# Mutating a nanobody against ZapC

The target is the cell division protein ZapC from Paraphotobacterium marinum: MIVKKWNTMDKPQIDWSWSFRDELKSLVLLSSDKREFKLNLCEKNIGHLSFVNRQFTVDDASNFDEFHDAISCFEYTDDIKFHIILHAIACKNFQKPMMPKSWFFKEQDQPLSPQNAEIVTLTCLAGDTSRFLVIDSSESASLLLLIEQKGIHLNSNKRLEFCECIKVMNNRLRLFIKEPKIMDLVG

The starting nanobody, numbered sequentially rather than by an antibody scheme: QVQLVQSGGGLVQAGGSLRLSCAASVRLSSNIVLGWYRQAPGKQRELVADINSLGYMYYADSGKGRFTISRDNAKNTVYLQMNRLKPEDTAVYYCHAYDEETEEIIAWGQGTQVTVSS

Predicted structure:
Amino acid sequence: MIVKKWNTMDKPQIDWSWSFRDELKSLVLLSSDKREFKLNLCEKNIGHLSFVNRQFTVDDASNFDEFHDAISCFEYTDDIKFHIILHAIACKNFQKPMMPKSWFFKEQDQPLSPQNAEIVTLTCLAGDTSRFLVIDSSESASLLLLIEQKGIHLNSNKRLEFCECIKVMNNRLRLFIKEPKIMDLVG
Amino acid sequence: QVQLVQSGGGLVQAGGSLRLSCAASVRLSSNIVLGWYRQAPGKQRELVADINSLGYMYYADSGKGRFTISRDNAKNTVYLQMNRLKPEDTAVYYCHAYDEETEEIIAWGQGTQVTVSS
Repeated sequence: MIVKKWNTMDKPQIDWSWSFRDELKSLVLLSSDKREFKLNLCEKNIGHLSFVNRQFTVDDASNFDEFHDAISCFEYTDDIKFHIILHAIACKNFQKPMMPKSWFFKEQDQPLSPQNAEIVTLTCLAGDTSRFLVIDSSESASLLLLIEQKGIHLNSNKRLEFCECIKVMNNRLRLFIKEPKIMDLVG
Repeated sequence: QVQLVQSGGGLVQAGGSLRLSCAASVRLSSNIVLGWYRQAPGKQRELVADINSLGYMYYADSGKGRFTISRDNAKNTVYLQMNRLKPEDTAVYYCHAYDEETEEIIAWGQGTQVTVSS
């Protein structure tokens, strides 16, 4: 039996489900083709374990499409796009409530009112700017997923890794504006 | 040249558990899938489970729900936790490394006997 390739993005199916794997201490997505996708959402970060063992919903599928569209402009491989999308949905559904950690980031002059599935940037106090996917937002704060594959340093002592989420007050966000590539500008 | 060195295995009563480990001799690139095959006497070698560098897992039906594959990329090591073992799980277990780009198995481990008594 030959291992199936992971480089093709599947579309959501009604028989997908979320489950917690005790042996991994992590959330997994169970797919219809004997595949399981480990999420980096560990037991300590899940709000209530009894809610995680459930079917992939119509809302999950809608979020899948919205997040896919939001990151389609980036040059990720299909497996990395799938990884981002699954983590965004998992965090939206299961991340335990968290306090905003805005002190790592510079305040902007005007608060942003982001919509879900937008790309925003945050600027650390040291000046580095990083890209995030908005996975859920409120009037004053947003839950964000880091989409920088190498991770980032929040300061000298603390890192945020690829596809980890963080809550930040909206007055730290700036909308990401994709610059056209030279090849996109020349017909 | 990749060498895979296995550890674990042995004799266990039905209903028991074993953990298999397999370490690669060199750092593996991100396109390498690690996994486990098994071969019972008189039978063909069959896939048990695979895991890629992102932690995506495939499980054959024979161990589904009872076996858990995991991977430590920093240690270049793959593990198979086998719970609720049955006499039918008795086999030699081989780890393997599969290159997704060339679509070839590039290494096999030496094999580890697992025997489950009733």

Nothing here is measured; every structure and every effect on binding is a prediction.

## Round 1: Leu54Phe

Leu54, in the binder's CDR2, rests against the target's helical residues Asp79 and Ile80. With phenylalanine there, the design ranks far worse and has no reliable bound structure. The rigid ring may be too bulky for this spot.

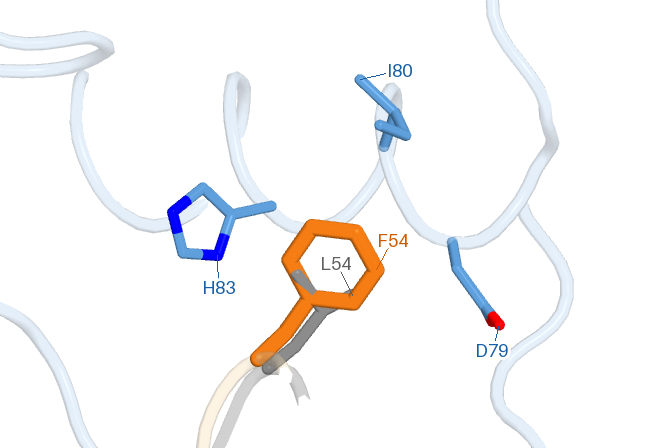
Leu54Phe beside the target's Asp79, Ile80 and His83, with the old side chain gray, the new one orange and target residues blue. Throughout, dashed lines are the polar contacts of just the one model drawn; the text counts only contacts that most of the models share.

## Round 2: Met57Trp + Tyr58Gln

In CDR2, Met57 lies against the target's Leu24, Glu36 and Lys38 and pairs its backbone with Glu36, while Tyr58 touches target Lys34. The variant is predicted to bind much more weakly. Its placement is uncertain, and the two mutations cannot be judged separately.

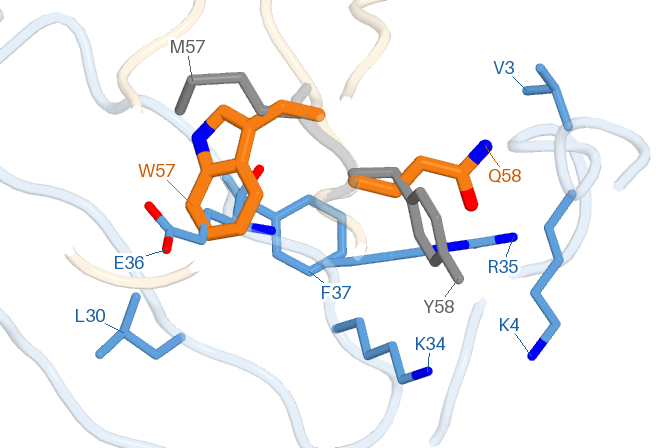
Met57Trp + Tyr58Gln, overlaid on the incumbent's pose near the target's Lys34 to Phe37.

## Round 3: Gly55His

Gly55 of CDR2 only grazes the target's strand residues Glu36 and Lys38. Histidine is predicted to be advantageous, and this design becomes the incumbent. His55 leans on Lys38 and forms a backbone hydrogen bond with it, which probably helps by extending CDR2's pairing along the strand.

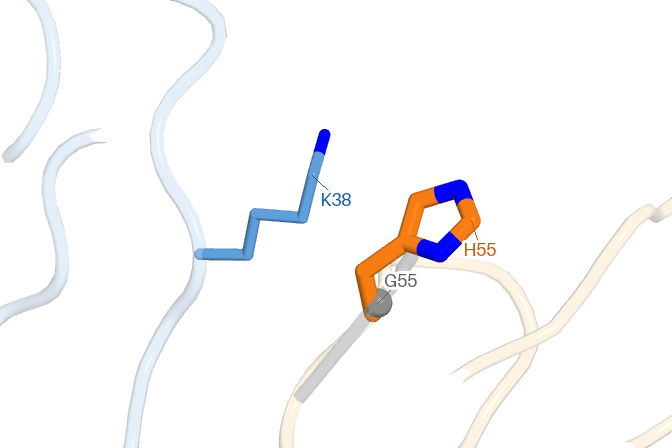
Gly55His with the target's Lys38.

## Round 4: Met57Arg + Tyr58Trp

Met57 still meets the target's Leu24, Glu36 and Lys38, and Tyr58 now touches both Trp6 and Lys34. The pair ranks worse than the incumbent.

Arg57 keeps methionine's contacts, and Trp58 adds the target's Lys4 and a hydrogen bond to the Asp33 backbone. However, His55 loses its hold on Lys38, and binder Tyr56 its bond to the Asp79 backbone. The larger side chains may displace their neighbors.

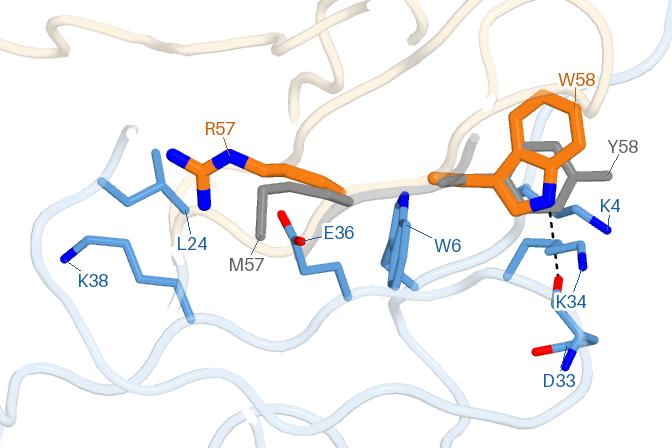
Met57Arg + Tyr58Trp among the target's Lys4, Trp6, Leu24, Asp33, Lys34, Glu36 and Lys38.

## Round 5: Glu100Lys + Ile105Leu

In CDR3, Glu100 sits near the target's Asp79, acid beside acid, while Ile105 has no persistent contact. This variant is predicted to bind more tightly, and both mutations are carried forward.

Lys100 forms a salt bridge with Asp79 and touches target Trp6, as binder Asp50 now does too. Leu105 stays clear of the target. Turning repulsion into attraction is the likely explanation, though the lysine is not tested alone.

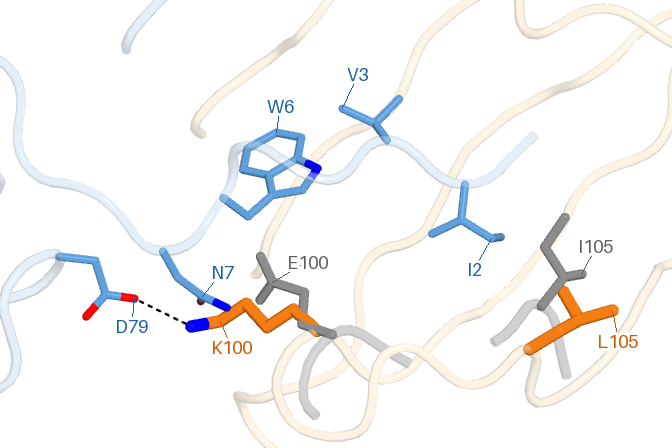
Glu100Lys + Ile105Leu, with the target's Val3, Trp6, Asn7 and Asp79.

## Round 6: Tyr56Trp + Tyr59Leu + Tyr98Ile

Tyr56 of CDR2 nestles among the target's Trp6, Phe37, Phe82 and His83, hydrogen bonding to the Asp79 and His83 backbones. Tyr59 pairs its backbone with target Lys34 and covers Glu36, and Tyr98 in CDR3 touches and hydrogen bonds to target Val3. The result is a far poorer predicted binder.

Trp56 stays in the aromatic cluster without tyrosine's hydrogen bonds, Ile98 keeps only packing against Val3, and Leu59 disengages. Binder Asp50 gains a salt bridge to Arg35, while framework Asn83 loses its bond to Glu23. Weakened strand pairing at 59 is one plausible cause.

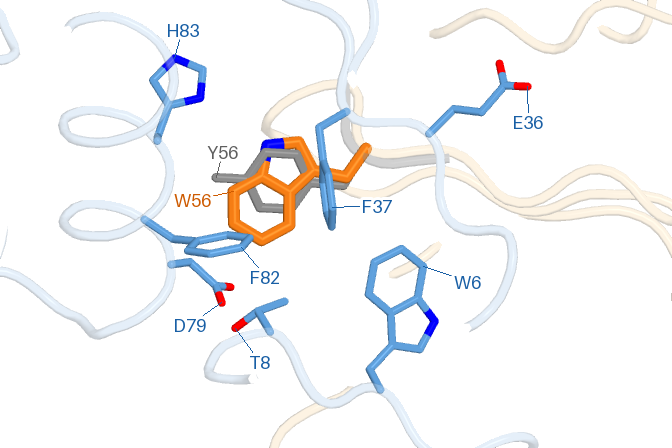
Tyr56Trp among the target's Trp6, Phe37, Asp79, Phe82 and His83.

## Round 7: Val33Ile + Leu54Ser + Lys100Tyr

Val33 in CDR1 touches the target's Trp6, Leu54 lies on Asp79, Ile80 and His83, and Lys100 contacts Trp6 and Asp79. The combination is predicted to be severely damaging, and no dependable complex emerges. Serine offers little hydrophobic surface and tyrosine cannot make the salt bridge, so either could be responsible.

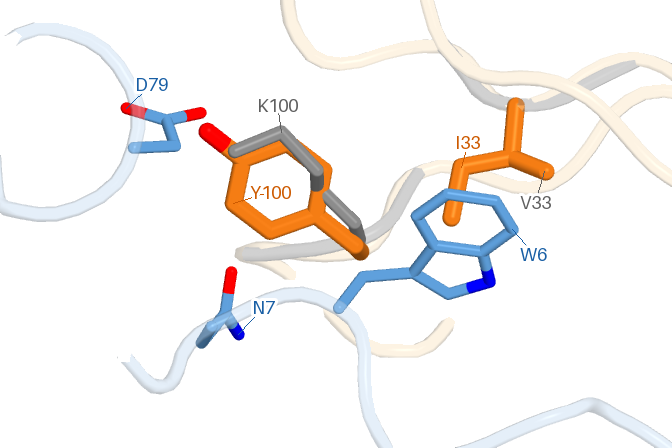
Val33Ile + Lys100Tyr, overlaid on the incumbent's pose by the target's Trp6, Asn7 and Asp79.

## Round 8: Ile51Trp + Tyr98Val

Ile51 of CDR2 just brushes the target's Trp6, and Tyr98 holds target Val3. Predicted binding is much worse, with no convincing pose to inspect. Position 51 usually faces a nanobody's core, so tryptophan may distort CDR2, but losing the tyrosine could also matter.

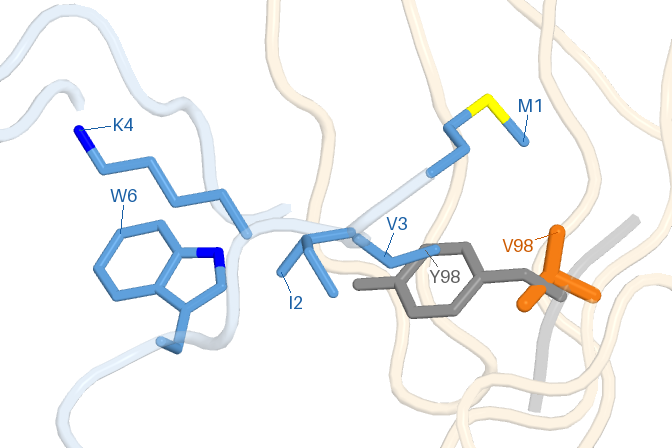
Tyr98Val near the target's Met1 to Lys4 and Trp6.

## Round 9: Asn52Trp + Tyr56Leu + Met57Asp

Within CDR2, Asn52 touches the target's Trp6, Tyr56 fills the aromatic cluster, and Met57 spans Leu24, Glu36 and Lys38. The triple mutant ranks far below the incumbent, and its binding mode is unresolved. Crowding at 52, a missing ring at 56 and an acid next to Glu36 are all possible reasons.

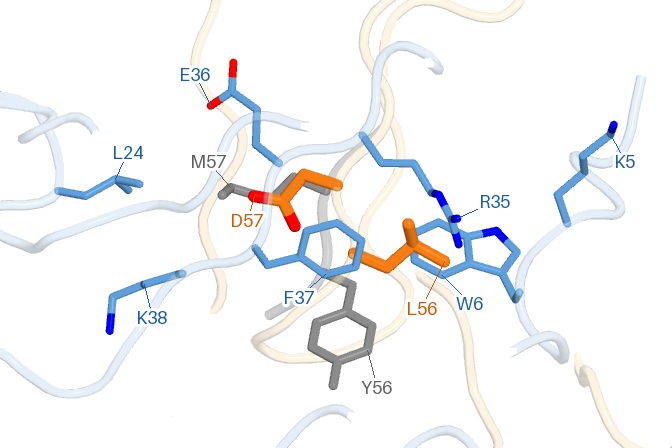
Tyr56Leu + Met57Asp, overlaid on the incumbent's pose near the target's Trp6, Leu24 and Glu36 to Lys38.

## Round 10: Glu103Asp

Glu103 in CDR3 makes no lasting contact with the target. Aspartate is predicted to be tolerated, ranking about level, and the incumbent stays. Asp103 forms a salt bridge with target Lys5, but such a peripheral pair probably adds little.

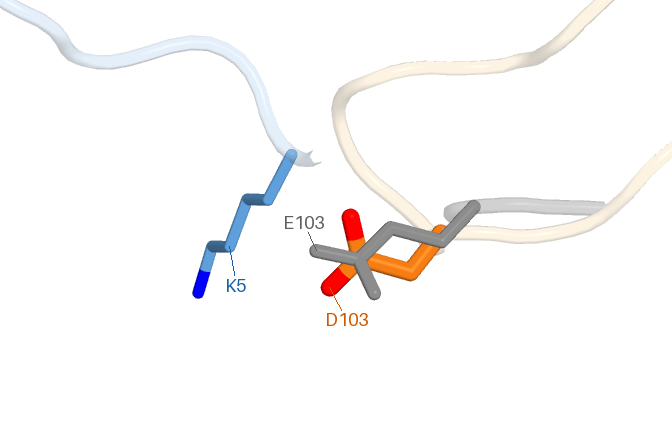
Glu103Asp with the target's Lys5.

## Round 11: Met57Tyr + Tyr59Trp

Met57 and Tyr59 both touch the target's Glu36, and their backbones pair with Glu36 and Lys34, respectively. Enlarging both gives a much poorer predicted binder.

Tyr57 adds a hydrogen bond to Glu36 but leaves Lys38. Trp59 still covers Glu36, yet the Lys34 backbone bond is gone, as is the link from binder Asn83 to Glu23. The extra bulk may pry apart this end of the strand pairing.

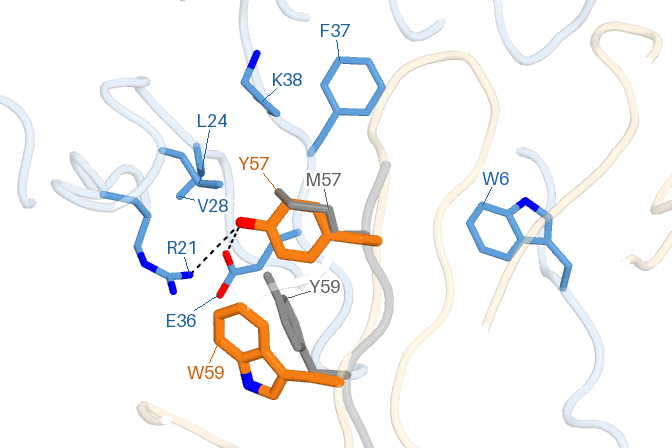
Met57Tyr + Tyr59Trp with the target's Arg21, Leu24, Val28, Glu36 and Lys38.

## Round 12: Asp50Phe

Asp50, at the start of CDR2, sits against the target's Trp6. Phenylalanine is predicted to bind far more weakly, with no trustworthy placement. A ring might seem a natural partner for tryptophan, but there may be no room for one here.

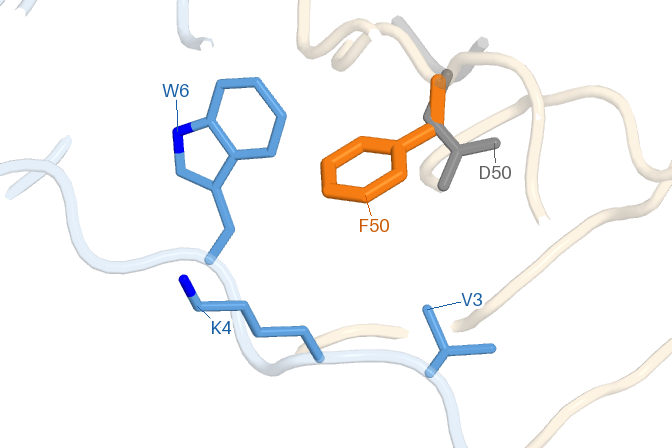
Asp50Phe near the target's Val3, Lys4 and Trp6.

## Round 13: Val33Ile + Tyr56Trp + Glu103Asp

Val33 touches the target's Trp6, Tyr56 sits in the aromatic cluster with its bonds to Asp79 and His83, and Glu103 is free. Together the mutations rank better, and all three enter the incumbent.

Ile33 stays on Trp6, though Lys100 slips off it, and Asp103 has no stable partner. Trp56 gives up the hydrogen bonds and lies against Trp6, Phe37, Asp79 and Phe82. Since Glu103Asp alone changes little, fuller hydrophobic packing at 33, 56 or both is the likely gain. This also suggests that the other mutations drive the losses in rounds 6 and 7.

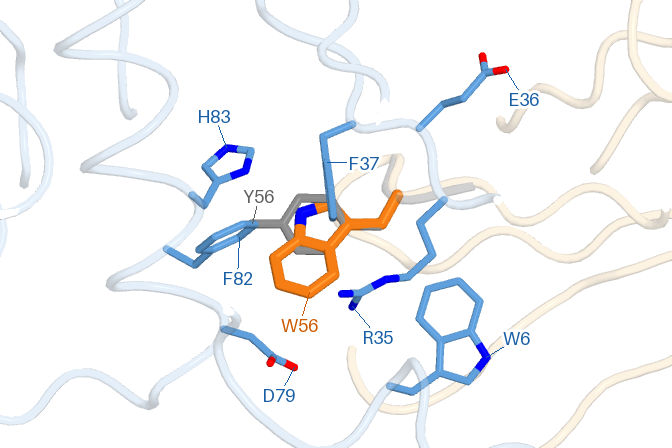
Tyr56Trp with the target's Trp6, Phe37, Asp79, Phe82 and His83.

## Round 14: Tyr58Gly + Tyr59Phe

Tyr58 lies against the target's Trp6 and Lys34, and Tyr59 pairs with the Lys34 backbone while covering Glu36. The design is predicted to bind much worse.

Gly58 only skims Lys34 and Arg35, and Phe59 keeps Glu36 but loses the backbone bond. New contacts, including binder Tyr37 on Val3, do not compensate. Glycine's flexibility may loosen the pairing, although the missing hydroxyl at 59 could contribute.

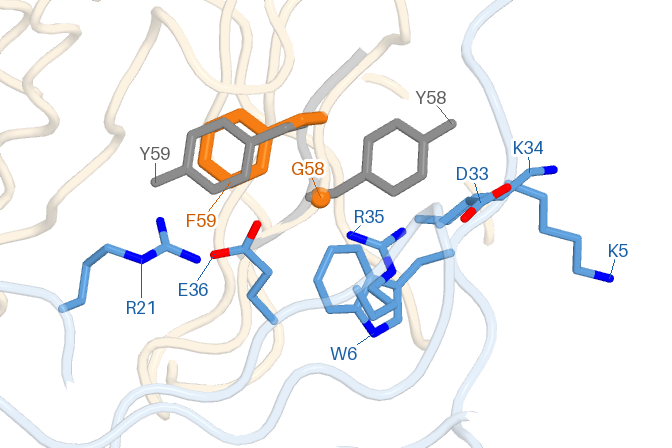
Tyr58Gly + Tyr59Phe with the target's Trp6, Arg21 and Asp33 to Glu36.

## Round 15: Tyr59Arg + Tyr98Met

Tyr59 holds the target's Lys34 and Glu36, whereas Tyr98 no longer has a consistent contact in the incumbent. This pair is predicted to be strongly damaging.

Met98 reaches the target's Val3 and Trp6. Arg59 forms salt bridges with Glu23 and Glu36, but sits near the like-charged Arg21 and lacks the Lys34 backbone bond. Framework Thr68 also lets go of Arg21 and Leu24. The new ion pairs apparently cannot repay that disruption.

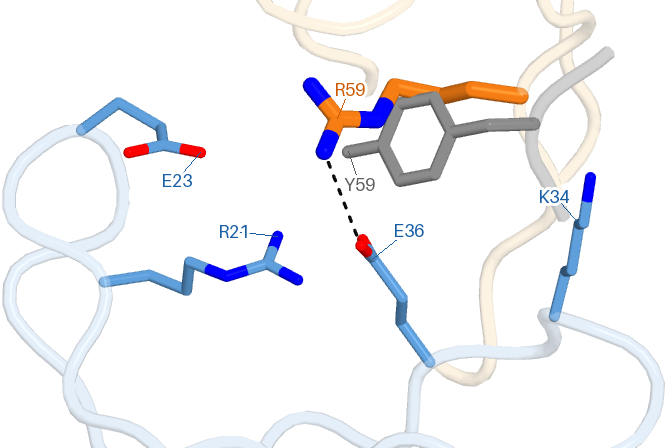
Tyr59Arg among the target's Arg21, Glu23, Lys34 and Glu36.

## Round 16: Met57Gln + Tyr59Gln

Met57 covers the target's Leu24, Glu36 and Lys38, with Tyr59 alongside on Glu36 and Lys34. With glutamine at both, the design ranks far worse.

Gln57 retains only the backbone bond to Glu36, and Gln59 detaches. His55 stops packing against Lys38, and Thr68 loses Arg21 and Glu23, despite some new contacts in CDR3. Polar amides probably cover this surface less well than methionine and tyrosine.

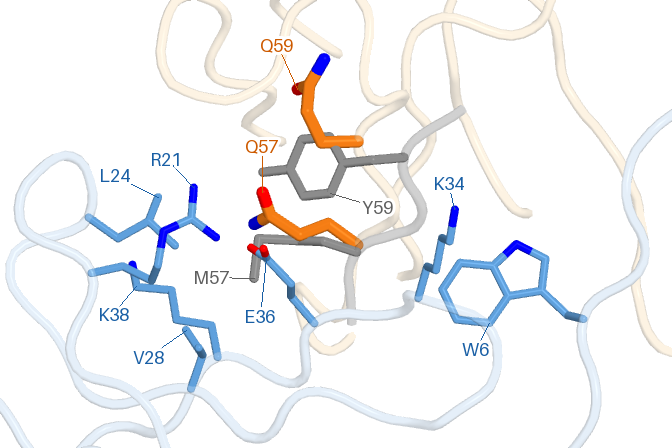
Met57Gln + Tyr59Gln with the target's Arg21, Leu24, Lys34, Glu36 and Lys38.

## What the predictions favor

The best design is the round 13 incumbent, carrying Val33Ile + Gly55His + Tyr56Trp + Glu100Lys + Glu103Asp + Ile105Leu. It ranks far better than the start, and its interface is modelled with confidence.

Its sequence is: QVQLVQSGGGLVQAGGSLRLSCAASVRLSSNIILGWYRQAPGKQRELVADINSLHWMYYADSGKGRFTISRDNAKNTVYLQMNRLKPEDTAVYYCHAYDKETDELIAWGQGTQVTVSS

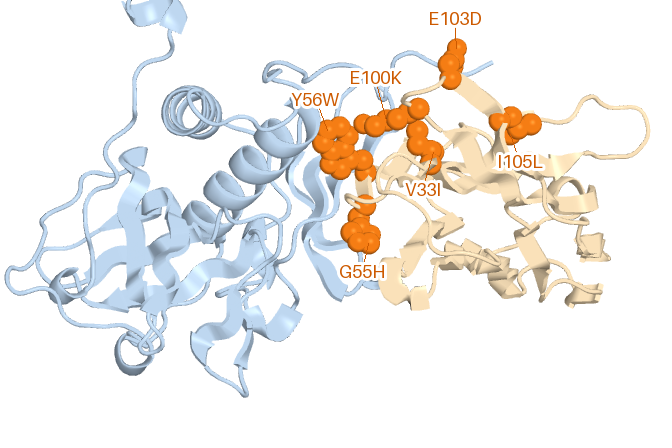
The final complex, with the target pale blue, the binder pale orange and side chains that differ from the start as orange spheres.

Above all, the predictions favor a CDR2 that runs along the target's strand, with the backbones of His55, Met57 and Tyr59 bonded to Lys38, Glu36 and Lys34. Histidine is preferred to glycine at 55, methionine suits 57, and tyrosine suits 58 and 59. Every variant altering 57, 58 or 59 ranks worse, though none of these mutations is tested alone.

Beside the strand, the target's Trp6, Phe37 and Phe82 welcome a large aromatic at 56, with aliphatic Ile33 also against Trp6. Leucine at 54 fits the target helix, and a positive residue at 100 complements Asp79. The framework adds salt bridges from Asp61 and Lys64 to the target's Lys34 and Glu36, while Thr68 meets Arg21, Glu23 and Leu24.

The predictions argue against phenylalanine at 50 or 54, an acid facing Asp79, and trading backbone pairing for extra side-chain contacts or salt bridges.